Mutations in a nanobody against a YorD domain protein

The target was the bacteriophage SP-beta YorD domain-containing protein from Bacillus cereus.

Target sequence: MRIYILVRDDIVVAYSEDIYLDGSIEMYIEEIPNDLIDGYYKLINGEIVIDEILKEEILNSQKPPVLDEPKPNEVDVLKQQNAFLTKQVAELNLSNKVLAQQQASLLKILAEKGIL

Starting nanobody, numbered sequentially rather than by an antibody scheme: QVQLQESGGGLVQAGGSLRLSCAVSGITISDYEMYWYRQAPGKQRELVAIIDIDGITKYADSAKGRFTISRDNTKNTVYLQMDNLKPEDTAVYYCNALRGYIQYWGQGTQVTVSS

Modelled complex:
Amino acid sequence: MRIYILVRDDIVVAYSEDIYLDGSIEMYIEEIPNDLIDGYYKLINGEIVIDEILKEEILNSQKPPVLDEPKPNEVDVLKQQNAFLTKQVAELNLSNKVLAQQQASLLKILAEKGIL
Amino acid sequence: QVQLQESGGGLVQAGGSLRLSCAVSGITISDYEMYWYRQAPGKQRELVAIIDIDGITKYADSAKGRFTISRDNTKNTVYLQMDNLKPEDTAVYYCNALRGYIQYWGQGTQVTVSS
Repeated sequence: MRIYILVRDDIVVAYSEDIYLDGSIEMYIEEIPNDLIDGYYKLINGEIVIDEILKEEILNSQKPPVLDEPKPNEVDVLKQQNAFLTKQVAELNLSNKVLAQQQASLLKILAEKGIL
Repeated sequence: QVQLQESGGGLVQAGGSLRLSCAVSGITISDYEMYWYRQAPGKQRELVAIIDIDGITKYADSAKGRFTISRDNTKNTVYLQMDNLKPEDTAVYYCNALRGYIQYWGQGTQVTVSS
């Protein structure tokens, strides 16, 4: 059967048989696993595989009816984590810019030498 | 603690309407893509409707023209308005919040449409 699979960081996060999901991959599968979108399936080299470590982590976090939660002030902790992650993204973007500049400089040198 | 609580399900006659609500706590839904899925007995879970962070909506063919997904970020709640209901709409309806690969599920609400 044909399905559209949405993948984020290799993890299968959504699927539909008839809704085209922006950025999704069309593929054919004989049987859709009941737990396909539970967060521990990955698409690796065109194949849907289970990440057993991630599966154990997610199933352990889905505790029985006492889904306890989180520490006091969870919102404040998440805001701090979001701020930290935002800073990391900015640093990664800067690093990508530096790498792109280095690649451009290398390509210029290679072009000057007649290699490209 | 993140909780997605669906409500508004129940028994309705064919041709009737229901409005499902998904009240969310522990996260701010404005940062999340919001999904409604359903699962009928003996069937696979199927995607019914999507609303992304920009308010863009998409629907399964079986829901187009009858169902409307909406979000109210000030109430941290997502809705599924279901009109002209049919017996084949009978299922447990699940709310899902997605950001990147992080997702949260509700426990579902039963919708039963009698003929």

All structures and binding outcomes here were computed, and none was measured.

Mutant 1. K58Y changed CDR2, where Lys58 lay against the target's Ile19, hydrogen-bonded to the Tyr20 backbone and formed a salt bridge with Asp22. Due to K58Y, the predicted interaction was undermined, and the starting design remained the incumbent. The mutant could not be placed reliably on the target. Tyrosine offers a nonpolar surface but no positive charge, so losing the salt bridge was a likely cause.

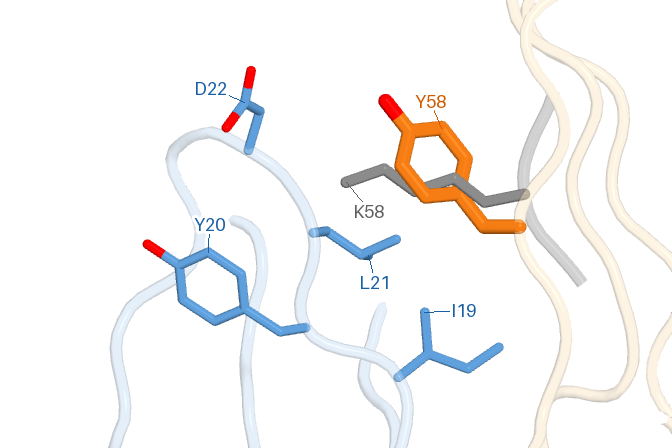
K58Y beside the target's Ile19, Tyr20, Leu21 and Asp22, with the old side chain gray, the new one orange and target residues blue. Only one of the repeated predictions is pictured each time, with dashes for its possible hydrogen bonds; the discussion ignores those that don't recur across predictions.

Mutant 2. G100P replaced a CDR3 glycine that only grazed the target's Arg8 and Val13. Relative to the incumbent, it seemed to strongly disfavor complex formation in the prediction. No dependable binding arrangement emerged. Proline restricts the backbone and lacks an amide hydrogen, either of which may have kept the loop from settling beside Arg8.

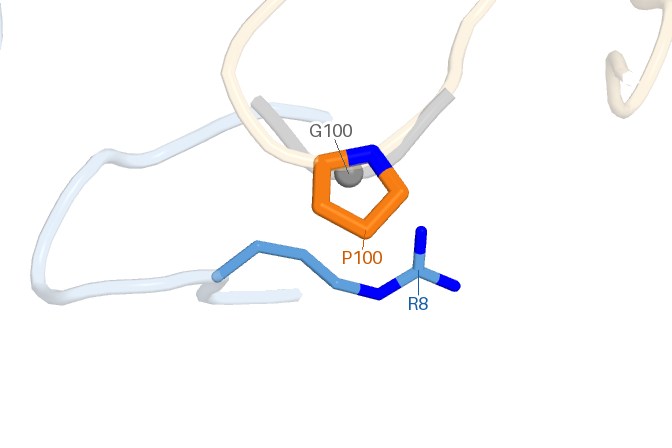
G100P, laid onto the earlier pose, near the target's Arg8.

Mutant 3. R99E reversed the charge of a CDR3 residue that had no persistent contact with the target. Compared with the incumbent, it produced about equivalent predicted binding and was not kept. Glu99 found no lasting partner either, which suggested that charge here mattered little.

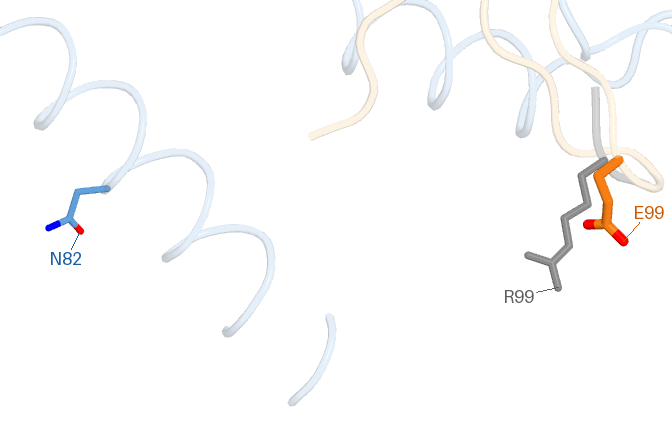
R99E near the target's Asn82.

Mutant 4. K58S+R99L altered both Lys58, with its contacts to the target's Ile19, Tyr20 and Asp22, and the unengaged Arg99. The pair weakened the modelled interaction, and the complex became uncertain. Serine is short and uncharged, so the loss of lysine's reach and charge was a plausible cause, although R99L was not tested alone.

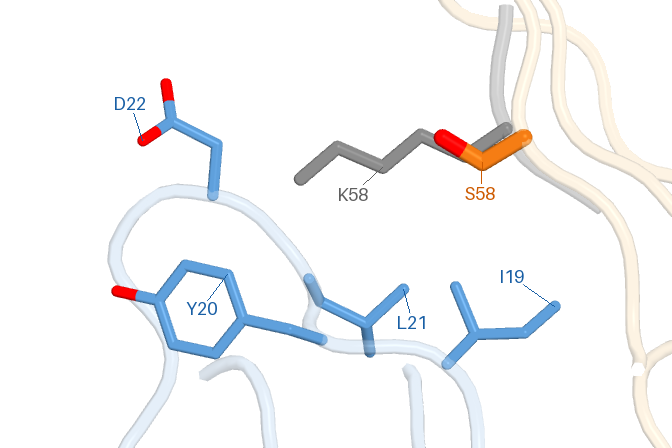
K58S beside the target's Ile19, Tyr20, Leu21 and Asp22.

Mutant 5. I29V+Q103R shortened Ile29 in CDR1, which had no regular target contact, and replaced Gln103 in CDR3, which hydrogen-bonded to the backbone of the target's Ile37. Against the incumbent, the pair was predicted to disfavor complex formation. The nanobody's position was poorly defined. The longer, charged arginine may have fitted that backbone site badly, but the two effects could not be separated.

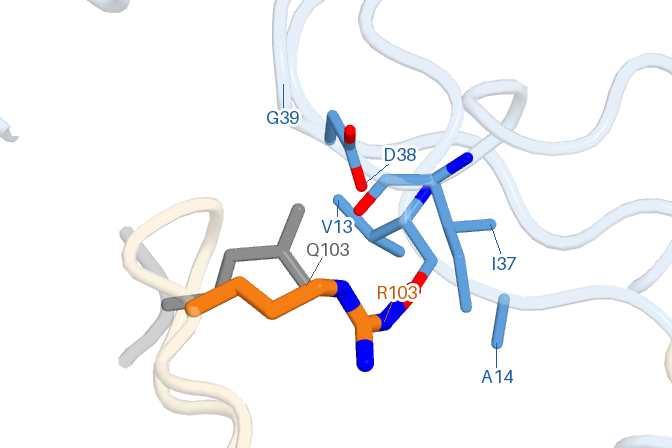
Q103R near the target's Val13, Ala14, Ile37, Asp38 and Gly39.

Mutant 6. L98W+R99L changed adjacent CDR3 residues: Leu98, which rested on the target's Val13, and Arg99, which had no fixed partner. The computed binding was much looser than the incumbent's, with no trustworthy pose. Tryptophan may have been too bulky for the space over Val13, though R99L could also have contributed.

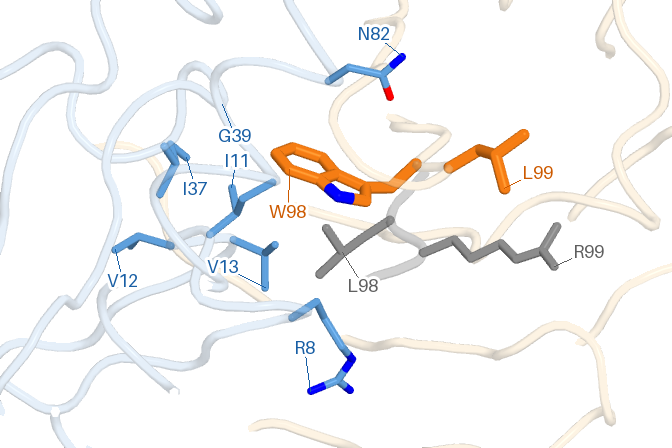
L98W+R99L with the target's Arg8, Ile11, Val13, Ile37 and Gly39 among the residues drawn.

Mutant 7. G100Y+Y101I changed Gly100, which brushed the target's Arg8 and Val13, and Tyr101, which packed against Arg8, Asp9 and Ile11. Due to these mutations, the predicted interaction was reinforced, and the mutant became the incumbent. The pose shifted. Tyr100 lay against Arg8 and Asp9, hydrogen-bonding to Arg8 through its own backbone and also to Asp9, while Ile101 retained the packing on Arg8 and Ile11. Two side chains now covered a patch that one had mostly served, a likely source of the joint gain.

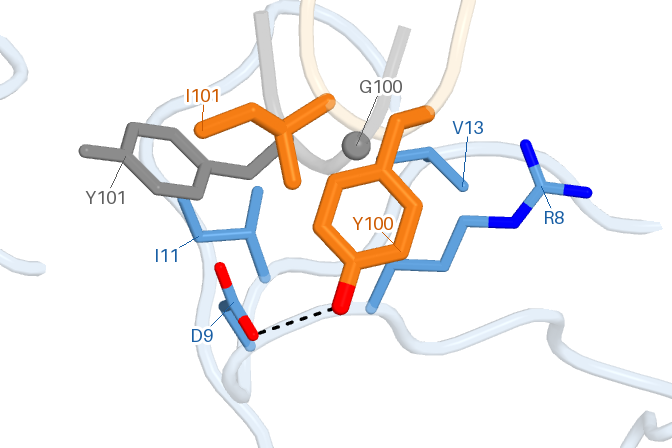
G100Y+Y101I against the target's Arg8, Asp9, Ile11 and Val13.

Mutant 8. R99T+Y104T put threonine at two CDR3 positions, neither of which held a stable target contact. Relative to the incumbent, the pair seemed to strongly disfavor the modelled complex. No credible pose was found. The contacts did not explain this; an effect on loop shape was possible.

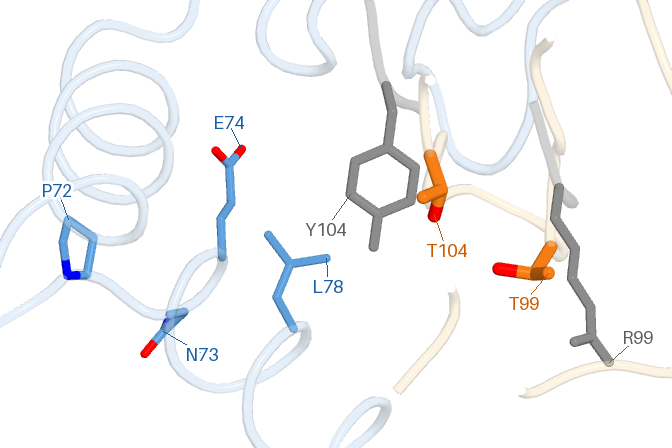
R99T+Y104T with the target's Pro72, Asn73, Glu74 and Leu78.

Mutant 9. Y59L+N96Y replaced Tyr59 in CDR2, at the fringe of the target's Ile19, and Asn96 in CDR3, which had no consistent contact. The pair produced tighter predicted binding than the incumbent and was carried forward. Leu59 remained marginal, whereas Tyr96 hydrogen-bonded to the target's Val13 backbone and packed against Ile37. In the framework, Tyr37 gained packing and a hydrogen bond with the backbone of the target's Tyr15, and Gln39 bonded to the target's Asn34. The binder's Arg45 lost its salt bridge to Asp38, and Gln103 its bond to Ile37. Tyrosine's ring and hydroxyl suited this mix of nonpolar surface and exposed backbone, making N96Y the likelier contributor, though it was never isolated.

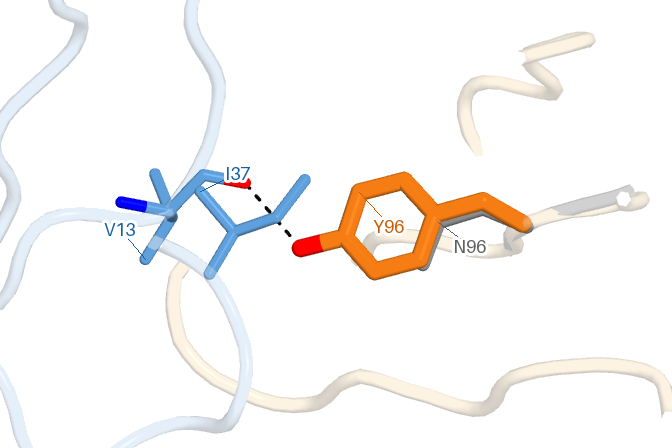
N96Y beside the target's Val13 and Ile37, with the old binder laid onto the new pose.

Mutant 10. Q103N removed one methylene from Gln103, which by then hydrogen-bonded to the backbone of the target's Gly39. The mutation strengthened the computed interaction, giving a new incumbent. Asn103 bonded to the target's Ile37 backbone instead, and the binder's Trp105 gave up its own bond to that backbone. The shorter amide probably fitted better in the interface as it now stood.

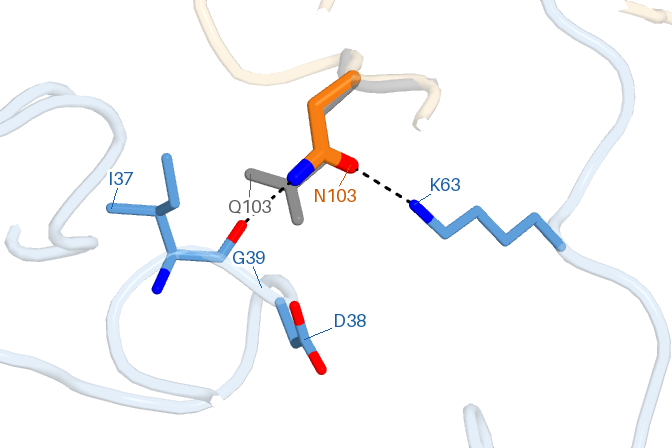
Q103N near the target's Ile37, Asp38, Gly39 and Lys63, with the old binder laid onto the new pose.

Mutant 11. L98I swapped the leucine resting on the target's Val13 for its isomer. Relative to the incumbent, it was predicted to disfavor complex formation. Ile98 still packed against Val13, so no lost contact accounted for the result. Branching nearer the backbone may have made for a poorer fit.

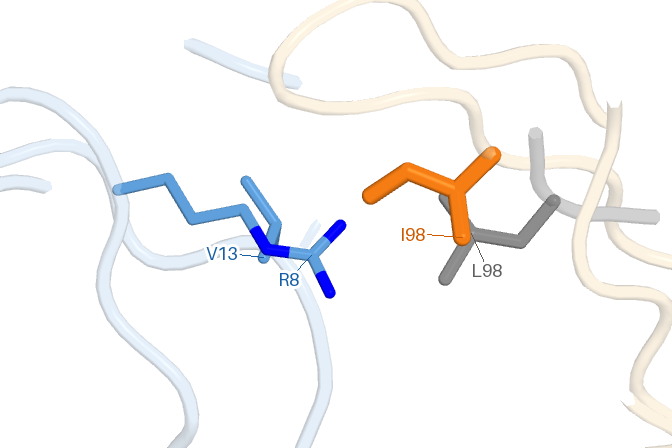
L98I beside the target's Arg8 and Val13.

Mutant 12. Y104L replaced a CDR3 tyrosine with no sustained target contact. Predicted binding was roughly equivalent to that of the incumbent, which was retained. The pose moved, and Leu104 just reached the target's Leu94. An aromatic ring was apparently not essential here.

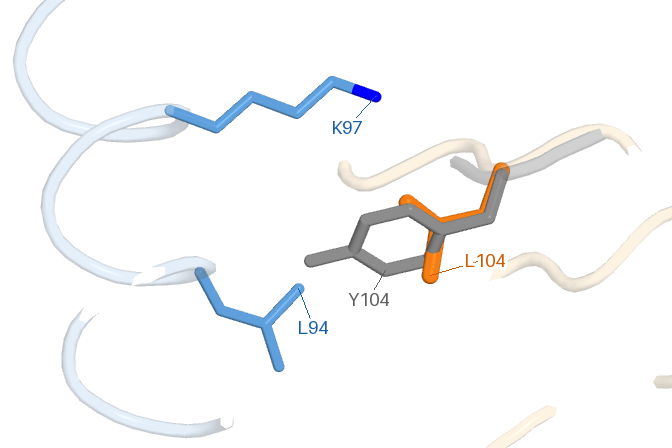
Y104L near the target's Leu94 and Lys97, with the old binder laid onto the new pose.

Mutant 13. E33P replaced the CDR1 glutamate that formed a salt bridge with the target's Arg8. Due to E33P, the modelled interaction was severely undermined. Pro33 made no lasting contact, the binder's Tyr35 came off the target's Ala14, and Tyr100 lost its backbone bond to Arg8. Glu33 may have held Arg8 in position for CDR3, though proline could also have distorted the binder's backbone.

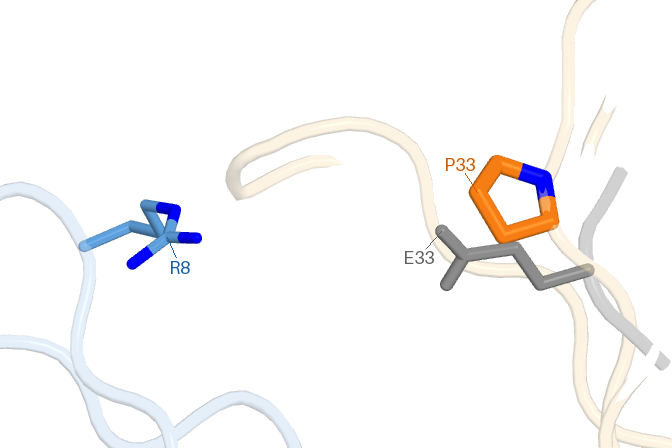
E33P near the target's Arg8.

Mutant 14. I101P+N103Q changed Ile101, which packed against the target's Arg8 and Ile11, and reverted Asn103, which bonded to the Ile37 backbone. Next to the incumbent, the pair seemed to greatly disfavor the computed complex. The binding mode was unresolved. The reversion undid an earlier gain, but previous incumbents had accommodated glutamine, so proline was the stronger suspect for a loss this large.

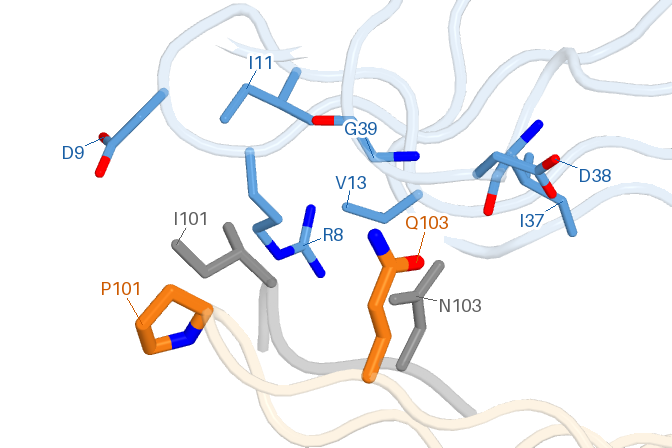
I101P+N103Q with the target's Arg8, Asp9, Ile11, Val13, Ile37, Asp38 and Gly39.

Mutant 15. L59I+Y100F altered Leu59, which skimmed the target's Ile19, and removed the hydroxyl from Tyr100, which packed against and hydrogen-bonded to Arg8 and Asp9. The pair gave much the same predicted binding as the incumbent and was not adopted. Ile59 stayed peripheral. Phe100 kept the packing and the backbone bond to Arg8 but lost the bond to Asp9, suggesting that the ring and backbone mattered more than the hydroxyl.

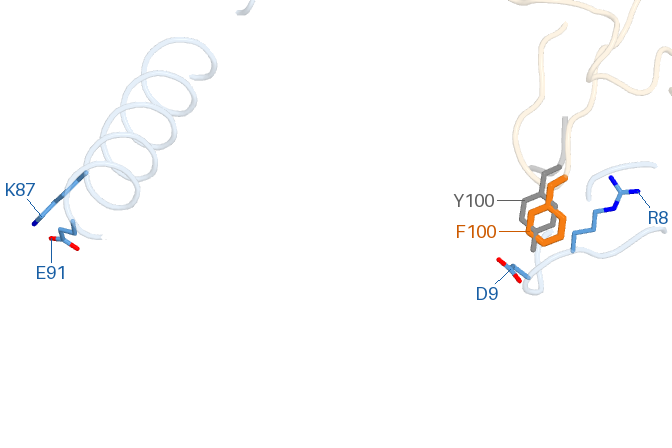
Y100F with the target's Arg8, Asp9, Lys87 and Glu91.

Mutant 16. I50W+R99Y introduced aromatics at Ile50 in CDR2, lightly in contact with the target's Ile19 and Leu21, and at the unpartnered Arg99. These mutations greatly weakened the predicted interaction. In a shifted pose, Trp50 packed against the target's Leu67 and Glu69, Tyr99 lay on Phe84, and the binder's Ile101 lost the target's Ile11. The added bulk may have displaced the nanobody, with the new contacts failing to compensate.

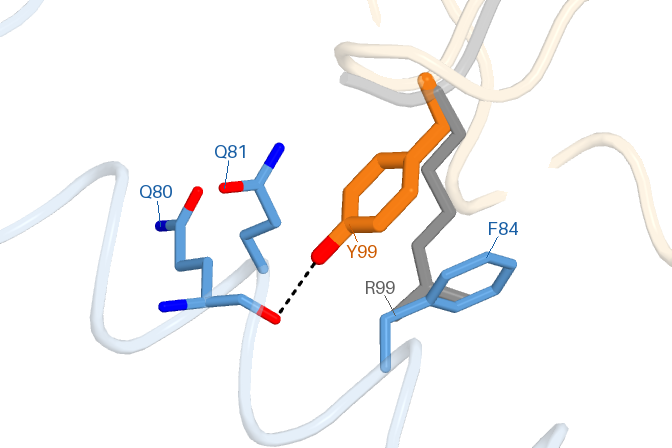
R99Y near the target's Gln80, Gln81 and Phe84, with the old binder laid onto the new pose.

Mutant 17. R99K+I101P conserved the charge of the unengaged Arg99 and replaced Ile101, which lay against the target's Arg8 and Ile11. Relative to the incumbent, the pair was predicted to sharply disfavor complex formation. No convincing pose remained. Since R99K was mild and I101P had also accompanied a large loss in mutant 14, the likeliest cause was proline disrupting this part of the loop.

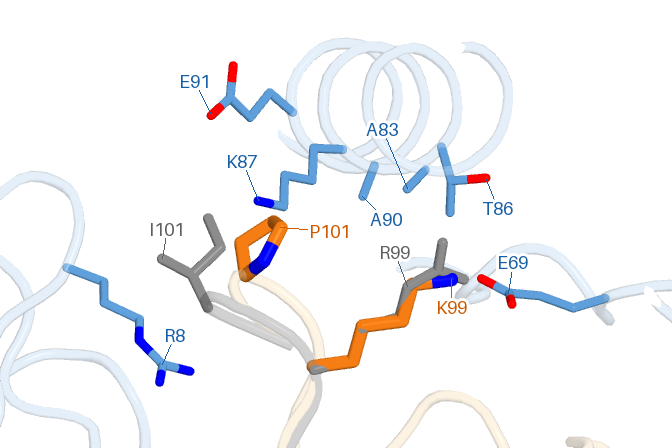
R99K+I101P, laid onto the earlier pose, with the target's Arg8, Glu69, Ala83, Thr86 and Lys87 among the residues drawn.

Mutant 18. K58E reversed the charge of Lys58, which still contacted the target's Ile19, Tyr20 backbone and Asp22. It produced far looser computed binding than the incumbent, and the placement was unreliable. Glutamate could not donate the hydrogen bond and would be expected to repel Asp22, consistent with a larger loss than tyrosine or serine had brought.

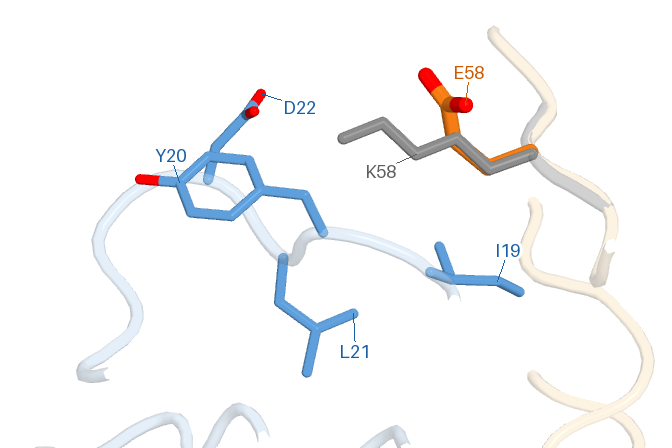
K58E, laid onto the earlier pose, beside the target's Ile19, Tyr20, Leu21 and Asp22.

The best design overall was mutant 10, carrying Y59L+N96Y+G100Y+Y101I+Q103N. Its interface was modelled with confidence, and its predicted binding was far better than the starting nanobody's.

Final sequence: QVQLQESGGGLVQAGGSLRLSCAVSGITISDYEMYWYRQAPGKQRELVAIIDIDGITKLADSAKGRFTISRDNTKNTVYLQMDNLKPEDTAVYYCYALRYIINYWGQGTQVTVSS

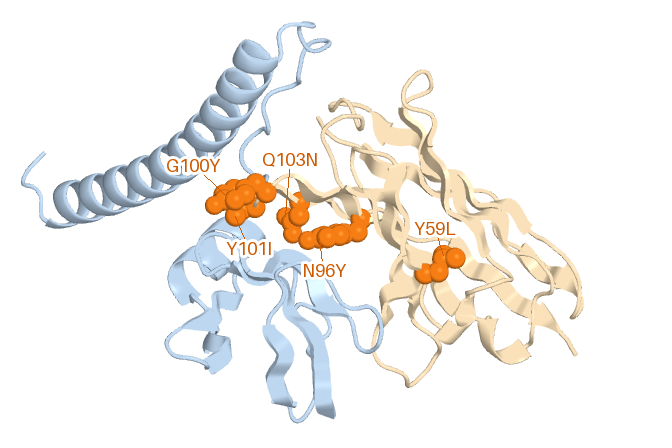
The final complex, with the target pale blue, the binder pale orange and side chains that differ from the start as orange spheres.

The predictions favored keeping two charge pairs: the binder's Glu33 with the target's Arg8, and the binder's Lys58 with the target's Asp22. In CDR3 they favored an aromatic ring at 100 with isoleucine at 101 to cover the target's Arg8, Asp9 and Ile11, and leucine at 98 over Val13. Tyrosine at 96 and the short amide of asparagine at 103 suited the target's Val13 and Ile37, where backbone hydrogen bonds were available. The binder's framework residues Tyr37, Gln44, Leu47, Ala60 and Trp105 supplied further packing on the target's Tyr15, Ser16, Ile19, Ile32 and Ile37, though none was varied.

The predictions disfavored proline at binder positions 33, 100 and 101, loss of the positive charge at 58, and isoleucine at 98. Tryptophan at 50 or 98 also fared badly, though only paired mutations tested it. Positions 59, 99 and 104 each tolerated some substitutions, but changing 99 and 104 together to threonine was costly, so a lack of contacts did not guarantee that a position was free to change.